Side-chain changes in a minibinder against a Hahella periplasmic binding protein

The starting design is a minibinder of 73 residues that sets two helices against a periplasmic binding protein domain-containing protein from Hahella. The target sequence may represent a single domain of that protein. All structures and outcomes described here are model predictions, and none is an experimental result.

Target sequence: MSSEVSAEGKVFVIAGKNINDINFINAWNGCREEAEKYGDTCMHIGEPDHPHFRIQDSVISRVLEKPIQGIAVSVTNSEYLAQNSLREAYDKNIPVVTFDSDLDLEHQYLRKGYIGPDNLEFGRALAREAQRYQPEGGNICLMSGAVFDPNLNKRILGVRRELSGNENLDRDQKLDGQNGWKEPVRCPWYNWDNYETSLQQMWEAIYRAEIDVFVSVGAWPVTNPELYMDVISPARQLFLESKEKTIIVGIGTPTEDQMSLLQKQYLHAYVIIDFTEMGRLVYHRLKSLSEGGDIPEWTRTSNRVLRWDDY

Starting binder sequence: GREITRENFLKYLNILLQMADEYIYRNPDSPYKAEMLRLQDRQMEIKRAGGGTEEAFRQLDEIKERIERIERA

Predicted complex (target, then binder):
Amino acid sequence: MSSEVSAEGKVFVIAGKNINDINFINAWNGCREEAEKYGDTCMHIGEPDHPHFRIQDSVISRVLEKPIQGIAVSVTNSEYLAQNSLREAYDKNIPVVTFDSDLDLEHQYLRKGYIGPDNLEFGRALAREAQRYQPEGGNICLMSGAVFDPNLNKRILGVRRELSGNENLDRDQKLDGQNGWKEPVRCPWYNWDNYETSLQQMWEAIYRAEIDVFVSVGAWPVTNPELYMDVISPARQLFLESKEKTIIVGIGTPTEDQMSLLQKQYLHAYVIIDFTEMGRLVYHRLKSLSEGGDIPEWTRTSNRVLRWDDY
Amino acid sequence: GREITRENFLKYLNILLQMADEYIYRNPDSPYKAEMLRLQDRQMEIKRAGGGTEEAFRQLDEIKERIERIERA
């Protein structure tokens, strides 16, 4: 512990995947609101442009030079972080927790606990919504962010296991006709956390590709609801009359404008994670660690589903 | 855009990091995997040196050309 630690309170850090993503801002707000009750501080770190795990690692390494009492990381690449910044935190005895996205099993010794959802089950929930609107199956395209993120890869696996009914699928085994579900060769789509790319990919799925179901494991395409509407508006009548396309999106707590997309029938369902509550839990787990306490291996958060046909 | 600014440098750098990642992901047994990782290390070195200069962009152009040659191999 550095002699530079302030007597005013403890300093904890939230390292999300993208500092501009509302989900990680909400997690930071949850942490900060709890911290303020006890005279502590939660910092939100990251760079403002195009996220990447090497950039996340660099930002984490920099903050480890400061007198912080703990850090929570949404993992972008388990192996890379384990070999670099999270190794550094371990060697400095700075407590680490993960949230939203955990380290792979072989690297979990580098963190004290995970706060967040069962990401495999989140993927199953997305799949069940797809089944609800397309009970006979169809061509399905999954959208994800980057290729190495543990939480996103578990969500993809969850979709595949649920739709195939095969609990033994490995994460790289695509659907190829099981229960009527098939993934085209060029899916999953990877948008690399770029919101504009996610909209371009969705446009291709709706207007050029023979895709019946589009499932985004995260909120990228609805981050700007006005632009999302522009993409969907020409096809919206077909959704209502023919039910030719189904759109399911994994998301944090929807904003008012994101809820409007669902209520106005621009997509079929959201499967929701509460990032603000996750952030509140992160604070309390880091606080306990900073006081010499233990924390649970897994602090579970729940999912919920909102559907367009509820309105 | 091709304006020489730190913002455009970071955008360009990030795209090249992603190109190398996609290659490594799709080709885990490639004999070029180690070289792709070294190109990414070089990109991070250019970033640490400041970026946002004509020289930094020129260095990224060299890296892009090498990535593309590997992708075609």
């Amino acid at each position: 512990m550095s002699s530079e630690v302030s007597a005013e309170g403890k300093v904890f850090v939230i390292a999300g995947k993208n500092i501009n993503d509302i989900n990680f801002i909400n997690a930071w707000n949850g942490c900060r609101e709890e911290a303020e009750k006890y005279g502590d501080t939660c910092m939100h770190i990251g760079e403002p442009d195009h996220p990447h795990f090497r950039i996340q690692d660099s930002v984490i390494s920099r903050v480890l030079e400061k007198p912080i009492q703990g850090i929570a990381v949404s993992v972008t690449n388990s192996e890379y972080l384990a070999q670099n910044s999270l190794r550094e935190a371990y060697d400095k005895n700075i407590p680490v927790v993960t949230f939203d996205s955990d380290l792979d099993l072989e690297h979990q010794y580098l963190r004290k606990g995970y706060i967040g959802p069962d990401n495999l089950e989140f993927g199953r929930a997305l799949a069940r919504e797809a089944q609800r609107y397309q009970p006979e199956g169809g061509n399905i395209c999954l959208m994800s962010g980057a290729v190495f993120d543990p939480n996103l890869n578990k969500r993809i696996l969850g979709v595949r296991r649920e739709l195939s009914g095969n609990e033994n699928l490995d994460r790289d085994q695509k659907l190829d006709g099981q229960n009527g579900w098939k993934e085209p060769v060029r899916c999953p789509w990877y948008n690399w956390d770029n919101y504009e790319t996610s909209l371009q990919q969705m446009w291709e799925a709706i207007y050029r590709a023979e895709i019946d179901v589009f499932v985004s494991v995260g909120a990228w395409p609805v981050t700007n609801p006005e632009l999302y509407m522009d993409v969907i508006s020409p096809a919206r009548q077909l959704f209502l009359e023919s039910k030719e396309k189904t759109i399911i999106v994994g998301i944090g707590t929807p904003t008012e404008d994101q809820m409007s997309l669902l209520q106005k029938q621009y997509l079929h369902a959201y499967v929701i994670i509460d990032f603000t509550e996750m952030g509140r839990l992160v604070y309390h787990r880091l606080k306990s660690l900073s006081e010499g306490g233990d924390i649970p291996e897994w602090t579970r958060t729940s999912n919920r589903v909102l559907r367009w046909d509820d309105y | 855009g091709r304006e020489i600014t730190r913002e455009n440098f970071l955008k360009y750098l990030n795209i090249l990091l992603q190109m190398a990642d996609e290659y490594i992901y799709r080709n885990p047994d490639s004999p070029y995997k180690a070289e792709m990782l070294r190109l990414q290390d070089r990109q991070m070195e250019i970033k640490r040196a400041g970026g946002g200069t004509e020289e930094a962009f020129r260095q990224l152009d060299e890296i892009k050309e090498r990535i593309e040659r590997i992708e075609r191999a």

Helix 1 of the binder lies mainly against target loops. Its K11 and N14 rest on target H50, and N14 also hydrogen-bonds to that residue's backbone. Binder L17 meets target H52, while D21 hydrogen-bonds to H52 and sits among target F53, F148 and W192. Binder Q18 touches W192, Y25 lies against target V147 and F148, and E7 is close to the like charge of target D49.

Helix 2 centres on target R54, which receives a hydrogen bond from binder Q40, a salt bridge from D41 and packing from M44. Further along, binder K47 forms a salt bridge with target E47. Each design below makes one change to the incumbent, the best design up to that point, and is compared with it.

Design 1. Q changes to N at position 18 in helix 1, where the glutamine rests against target W192. Predicted binding is much stronger, and this design becomes the incumbent. N18 keeps the contact with W192, and binder E22 now lies against the same tryptophan. Asparagine carries the same amide on a chain one carbon shorter, which may let this part of the helix settle more closely around the ring.

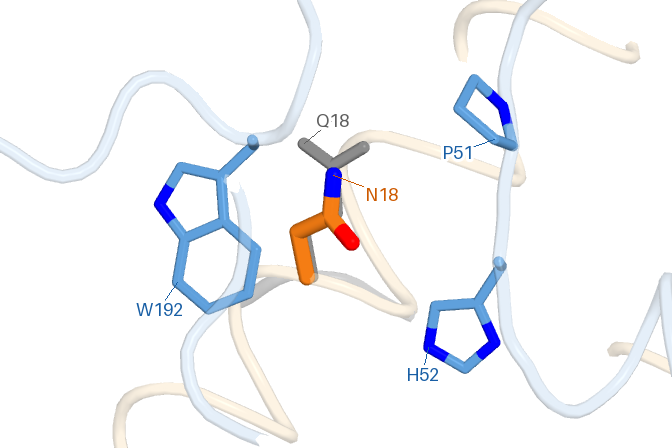
Q to N at position 18, with the old side chain in gray, the new one in orange, and target P51, H52 and W192 in blue. The close-ups each come from a single predicted structure, whose polar contacts are dashed; a bond that most other predictions lack is treated as absent in the text.

Design 2. D changes to E at position 21 in helix 1. The aspartate hydrogen-bonds to target H52 and contacts H52, F53, F148 and W192. The modelled interface deteriorates sharply. E21 retains the hydrogen bond but no longer packs against H52. Elsewhere, binder L17 gains contact with target I55, and binder E7 loses the hydrogen bond it makes to target H50 in the incumbent. Since the charge is unchanged, the extra length is the likely problem.

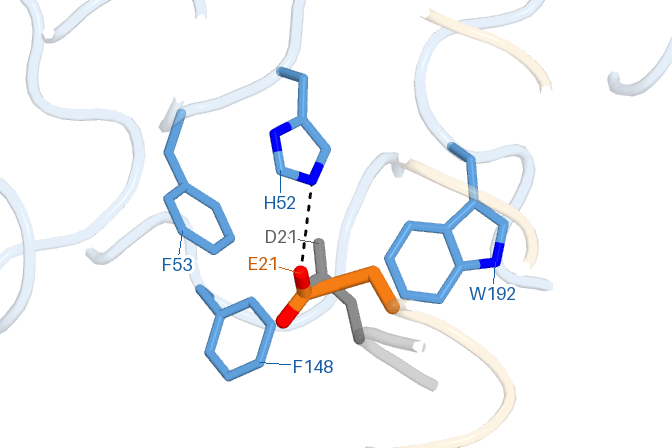
D to E at position 21, shown with target H52, F53, F148 and W192.

Design 3. N changes to Y at position 14, a helix 1 site where the asparagine touches target H50 and hydrogen-bonds to the backbone of H50 and P51. This design is inferior by the score. Y14 lies against target D49, H50 and I55 and keeps the H50 backbone bond, but the bond to P51 is gone, as is that between binder E7 and H50. The broader contact of the ring apparently does not repay the lost polar interactions.

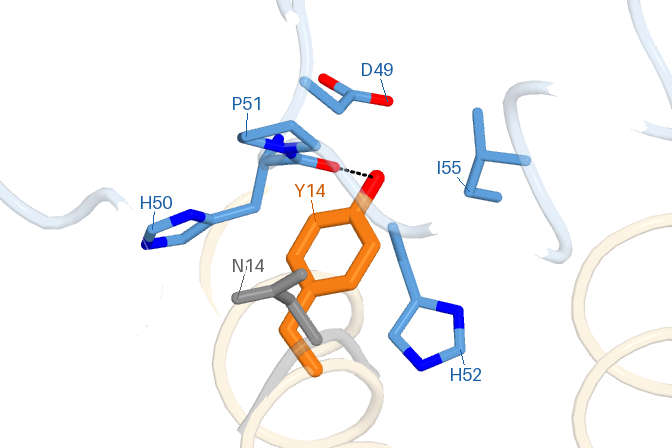
N to Y at position 14, beside target D49, H50, P51, H52 and I55.

Design 4. L changes to S at position 17 in helix 1, where the leucine leans on target H52. Predicted binding is much weaker, and the binder can no longer be placed reliably on the target. Serine is small and polar, so it probably cannot supply the nonpolar surface that leucine presents to the histidine ring.

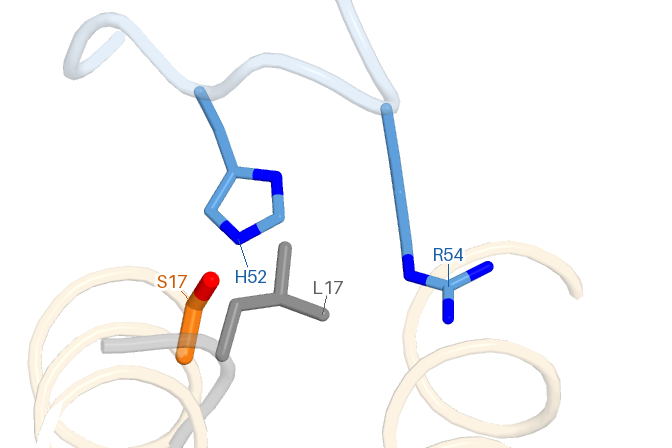
L to S at position 17, with target H52 and R54.

Design 5. D changes to K at position 21, replacing the aspartate that bonds to target H52 amid the aromatic rings. The modelled interaction gets far weaker. No dependable arrangement of the complex emerges, so contacts cannot be assigned to K21. Lysine reverses the charge and lengthens the side chain, and design 2 suggests that length alone is already costly here.

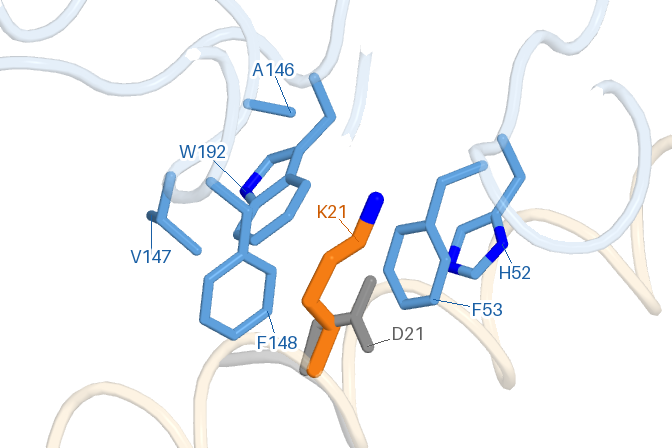
D to K at position 21, laid onto the earlier design's pose, with target H52, F53, A146, V147, F148 and W192.

Design 6. L changes to F at position 37 in helix 2, where the leucine hydrogen-bonds through its backbone to target R54. The modelled interface deteriorates, and L37 stays. F37 makes only glancing contact with R54, without the backbone bond. Any residue can offer a backbone carbonyl, so the effect is probably indirect, perhaps through the larger ring shifting the local geometry.

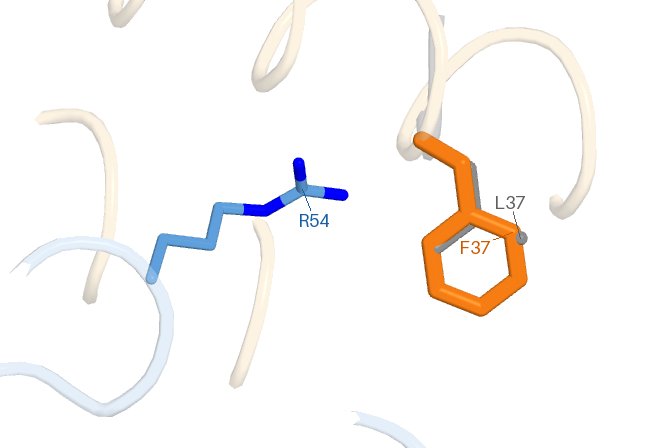
L to F at position 37, with target R54.

Design 7. Q changes to W at position 40 in helix 2. The glutamine lies against target R54 and hydrogen-bonds to it. By the score, this design is far inferior. Its position on the target is uncertain. Tryptophan lacks the amide oxygen that can accept a hydrogen bond from arginine, and its bulk may also be hard to accommodate.

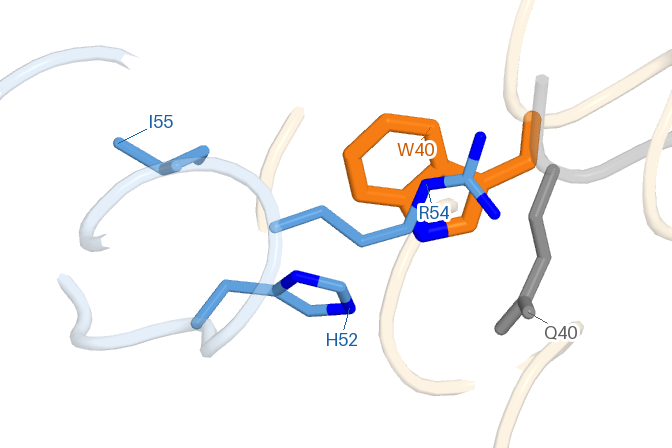
Q to W at position 40, near target H52, R54 and I55.

Design 8. I changes to Y at position 24 in helix 1, where the isoleucine only grazes target F148. Predicted binding is weaker by a wide margin. Y24 finds no consistent contact with the target. Binder R6 gains a salt bridge to target E47 and L17 reaches target I55, while binder E7 loses its bond to H50. These contacts do not explain so large a loss.

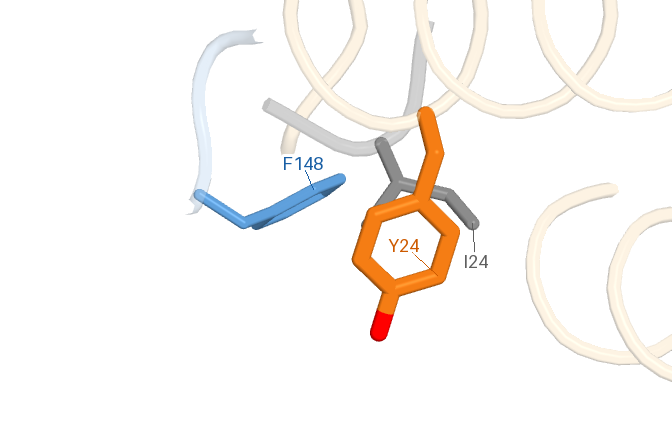
I to Y at position 24, with target F148.

Design 9. L changes to R at position 17, the residue that rests on target H52. The modelled interaction gets much weaker, and the prediction does not settle on a binding mode. Arginine has ample length but ends in a positive charge, in a region that also holds target R54. Together with the serine result, this suggests that the site needs nonpolar character.

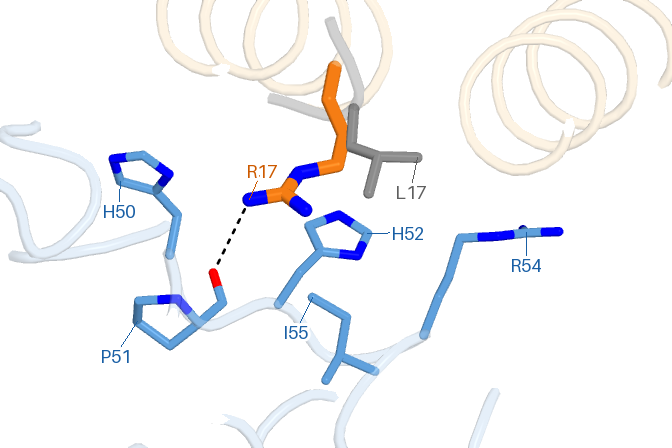
L to R at position 17, shown with target H50, P51, H52, R54 and I55.

Design 10. D changes to L at position 21, where the aspartate bonds to target H52 and touches F53, F148 and W192. The result is far inferior by the score, with no trustworthy placement of the binder. Leucine resembles aspartate in shape and might seem suited to aromatic neighbours, but its side chain cannot form hydrogen bonds. The polar link to H52 therefore appears to matter.

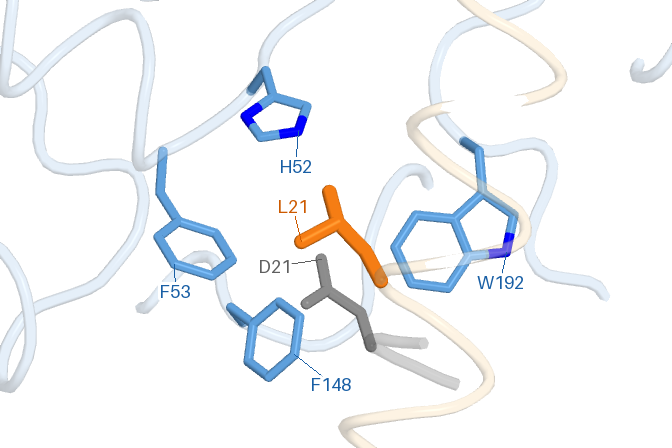
D to L at position 21, among target H52, F53, F148 and W192.

Design 11. L changes to T at position 17, again replacing the leucine against target H52. Predicted binding is far weaker, and the complex is too uncertain for its contacts to be read. Threonine has one more methyl group than serine, but remains short and polar and is less favourable in a helix than leucine. The S, R and T variants all fit a need for a hydrophobic side chain that reaches H52.

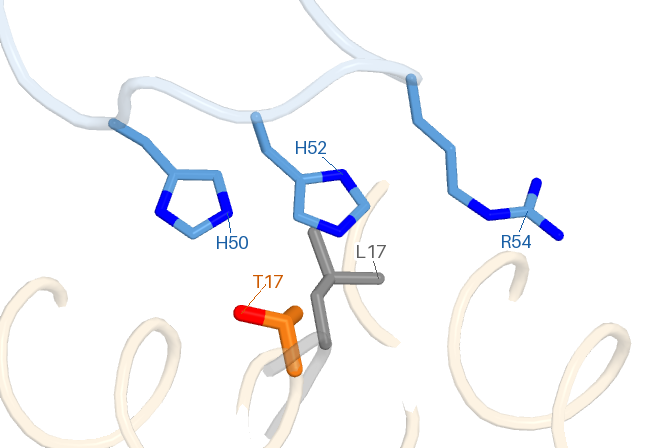
L to T at position 17, with target H50, H52 and R54.

Design 12. M changes to Q at position 44 in helix 2, where the methionine lies across target R54 and I55. The modelled interface deteriorates greatly, leaving no well-defined docking of the binder. Glutamine is close to methionine in length, so polarity is the more likely cause. An amide is a poor partner for isoleucine and for the hydrocarbon stem of arginine.

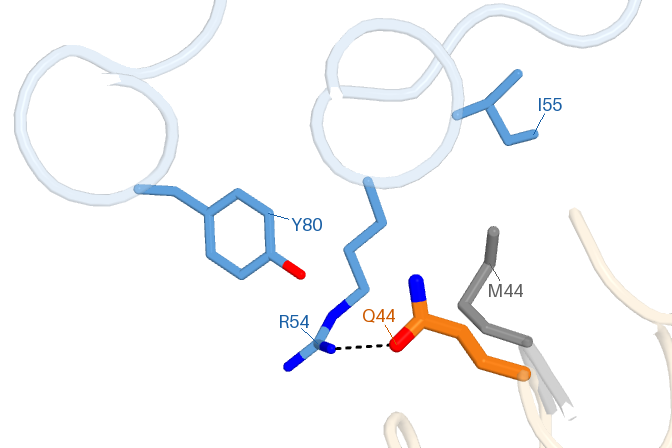
M to Q at position 44, shown with target R54, I55 and Y80.

Design 13. D changes to W at position 41 in helix 2, where the aspartate forms a salt bridge with target R54. The modelled interaction gets weaker. W41 has no lasting contact with the target. As in design 8, binder R6 pairs with target E47, L17 meets target I55, and E7 releases target H50. The missing charge pair with R54 is the simplest explanation for the decline.

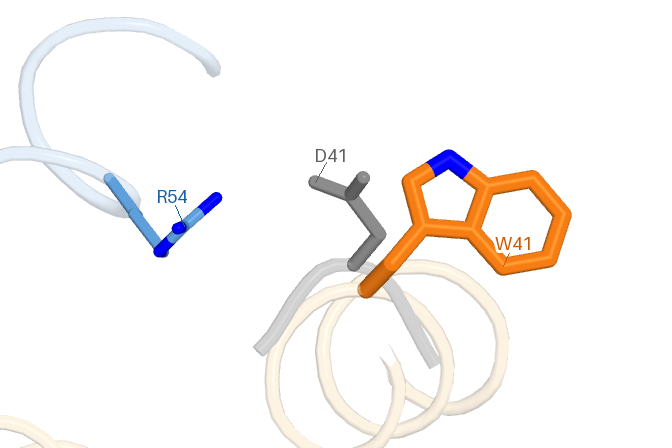
D to W at position 41, with target R54.

Design 14. D changes to M at position 21, the hydrogen-bond partner of target H52 within the aromatic cluster. Predicted binding is much weaker, and no reliable bound structure results. Methionine is flexible and often suits aromatic surroundings, but it is longer than aspartate and has no carboxylate. The E, K, L and M variants together suggest that this site needs both short reach and a polar, probably acidic, end.

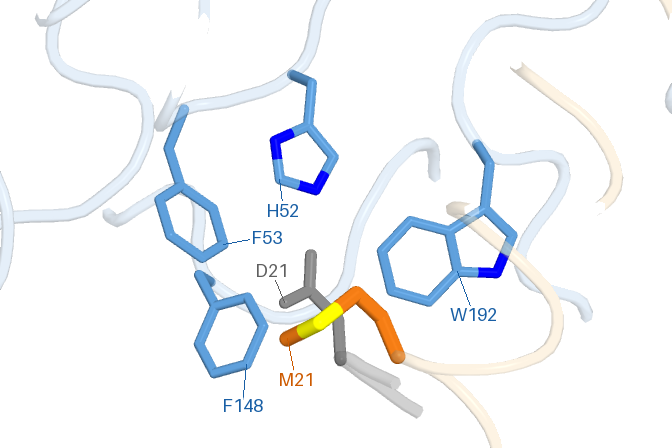
D to M at position 21, beside target H52, F53, F148 and W192.

Design 15. K changes to Y at position 47 in helix 2, where the lysine forms a salt bridge with target E47. The modelled interface improves, and this design, carrying N18 and Y47, becomes the incumbent. Y47 hydrogen-bonds to E47 and lies against both E47 and target I55. Binder R6 now forms a salt bridge with E47, while binder L10 and L13 meet target P48 and I55, respectively. The hydrogen bonds from binder E7 to H50 and from N14 to the P51 backbone are lost, as is the contact of D21 with W192. Tyrosine probably helps by adding packing surface while keeping a polar link to E47.

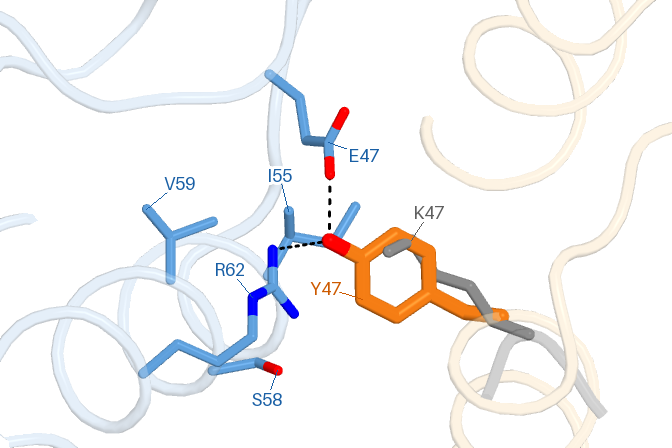
K to Y at position 47, with target E47, I55, S58, V59 and R62.

Design 16. M changes to V at position 44, where the methionine contacts target R54 and I55. Predicted binding is stronger, so V44 joins N18 and Y47 in the incumbent. The valine touches R54 but not I55. Binder Y47 now also rests on target S58 and binder R48 hydrogen-bonds to it, while N14 loses its packing against target H50. A compact nonpolar residue may let helix 2 sit closer to the target helix while keeping the hydrophobic character that glutamine lacks.

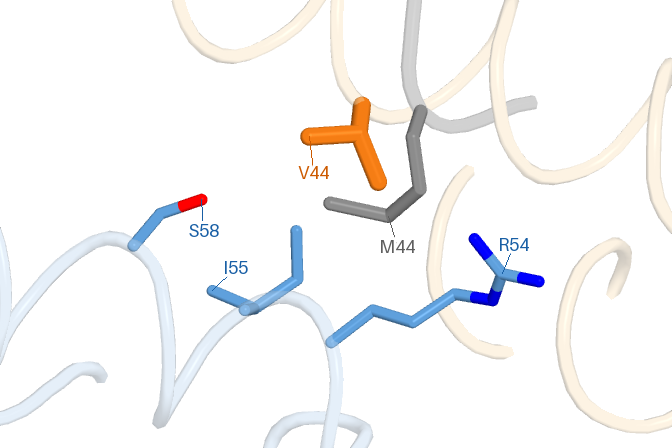
M to V at position 44, near target R54, I55 and S58.

Design 17. Q changes to K at position 40, where the glutamine touches target R54 and hydrogen-bonds to it. The modelled interaction gets much weaker, and Q40 is retained. K40 still lies against R54, but the hydrogen bond gives way to a close approach of positive charges, which probably repel. Like tryptophan, lysine has no side-chain acceptor to offer the arginine.

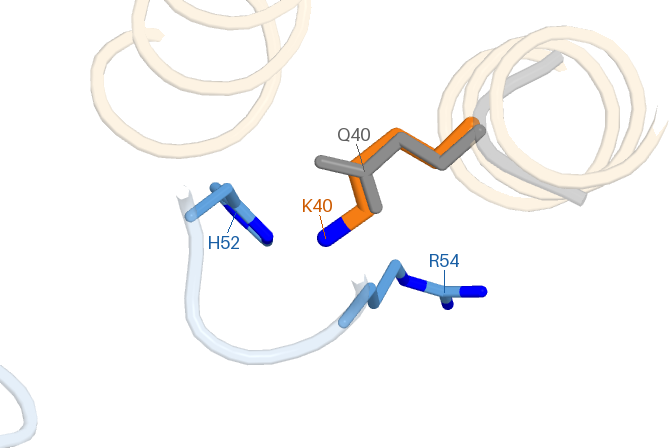
Q to K at position 40, with target H52 and R54.

The best design overall is design 16, which combines Q to N at position 18, M to V at position 44 and K to Y at position 47. It is far superior to the starting design by the score, and its interface is predicted with confidence.

Final binder sequence: GREITRENFLKYLNILLNMADEYIYRNPDSPYKAEMLRLQDRQVEIYRAGGGTEEAFRQLDEIKERIERIERA

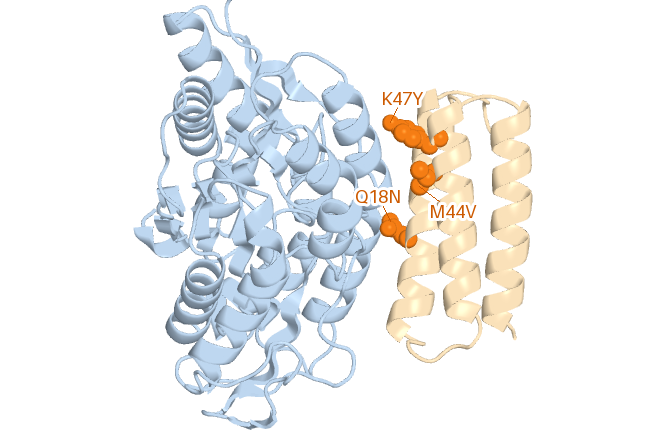
The whole final complex, with the target in pale blue, the binder in pale orange and the side chains that differ from the start as orange spheres.

On helix 1, the predictions favour short polar side chains against the target loops, with a hydrophobic residue among them. Position 21 prefers aspartate, which bonds to target H52 beside F148 and W192, and position 17 prefers leucine, which lies on target H52 and I55 in the final model. Asparagine is favoured over glutamine at 18, where it finally both touches W192 and bonds to its backbone, and over tyrosine at 14, where it bonds to the loop backbone.

On helix 2, the predictions favour surrounding target R54 with a hydrogen-bond acceptor at 40, an acid at 41 and a compact nonpolar residue at 44. Tyrosine at 47 extends the modelled interface across target E47, I55 and S58, supported by binder R6 and R48.

The changes to avoid, according to the predictions, are longer or nonpolar residues at 21, polar residues at 17 or 44, and a positive charge next to target R54. Large aromatic residues also weaken predicted binding at 14, 24, 37, 40 and 41. Among the positions tested, a new ring helps only at 47, where it adds packing and keeps the polar partner of the residue it replaces.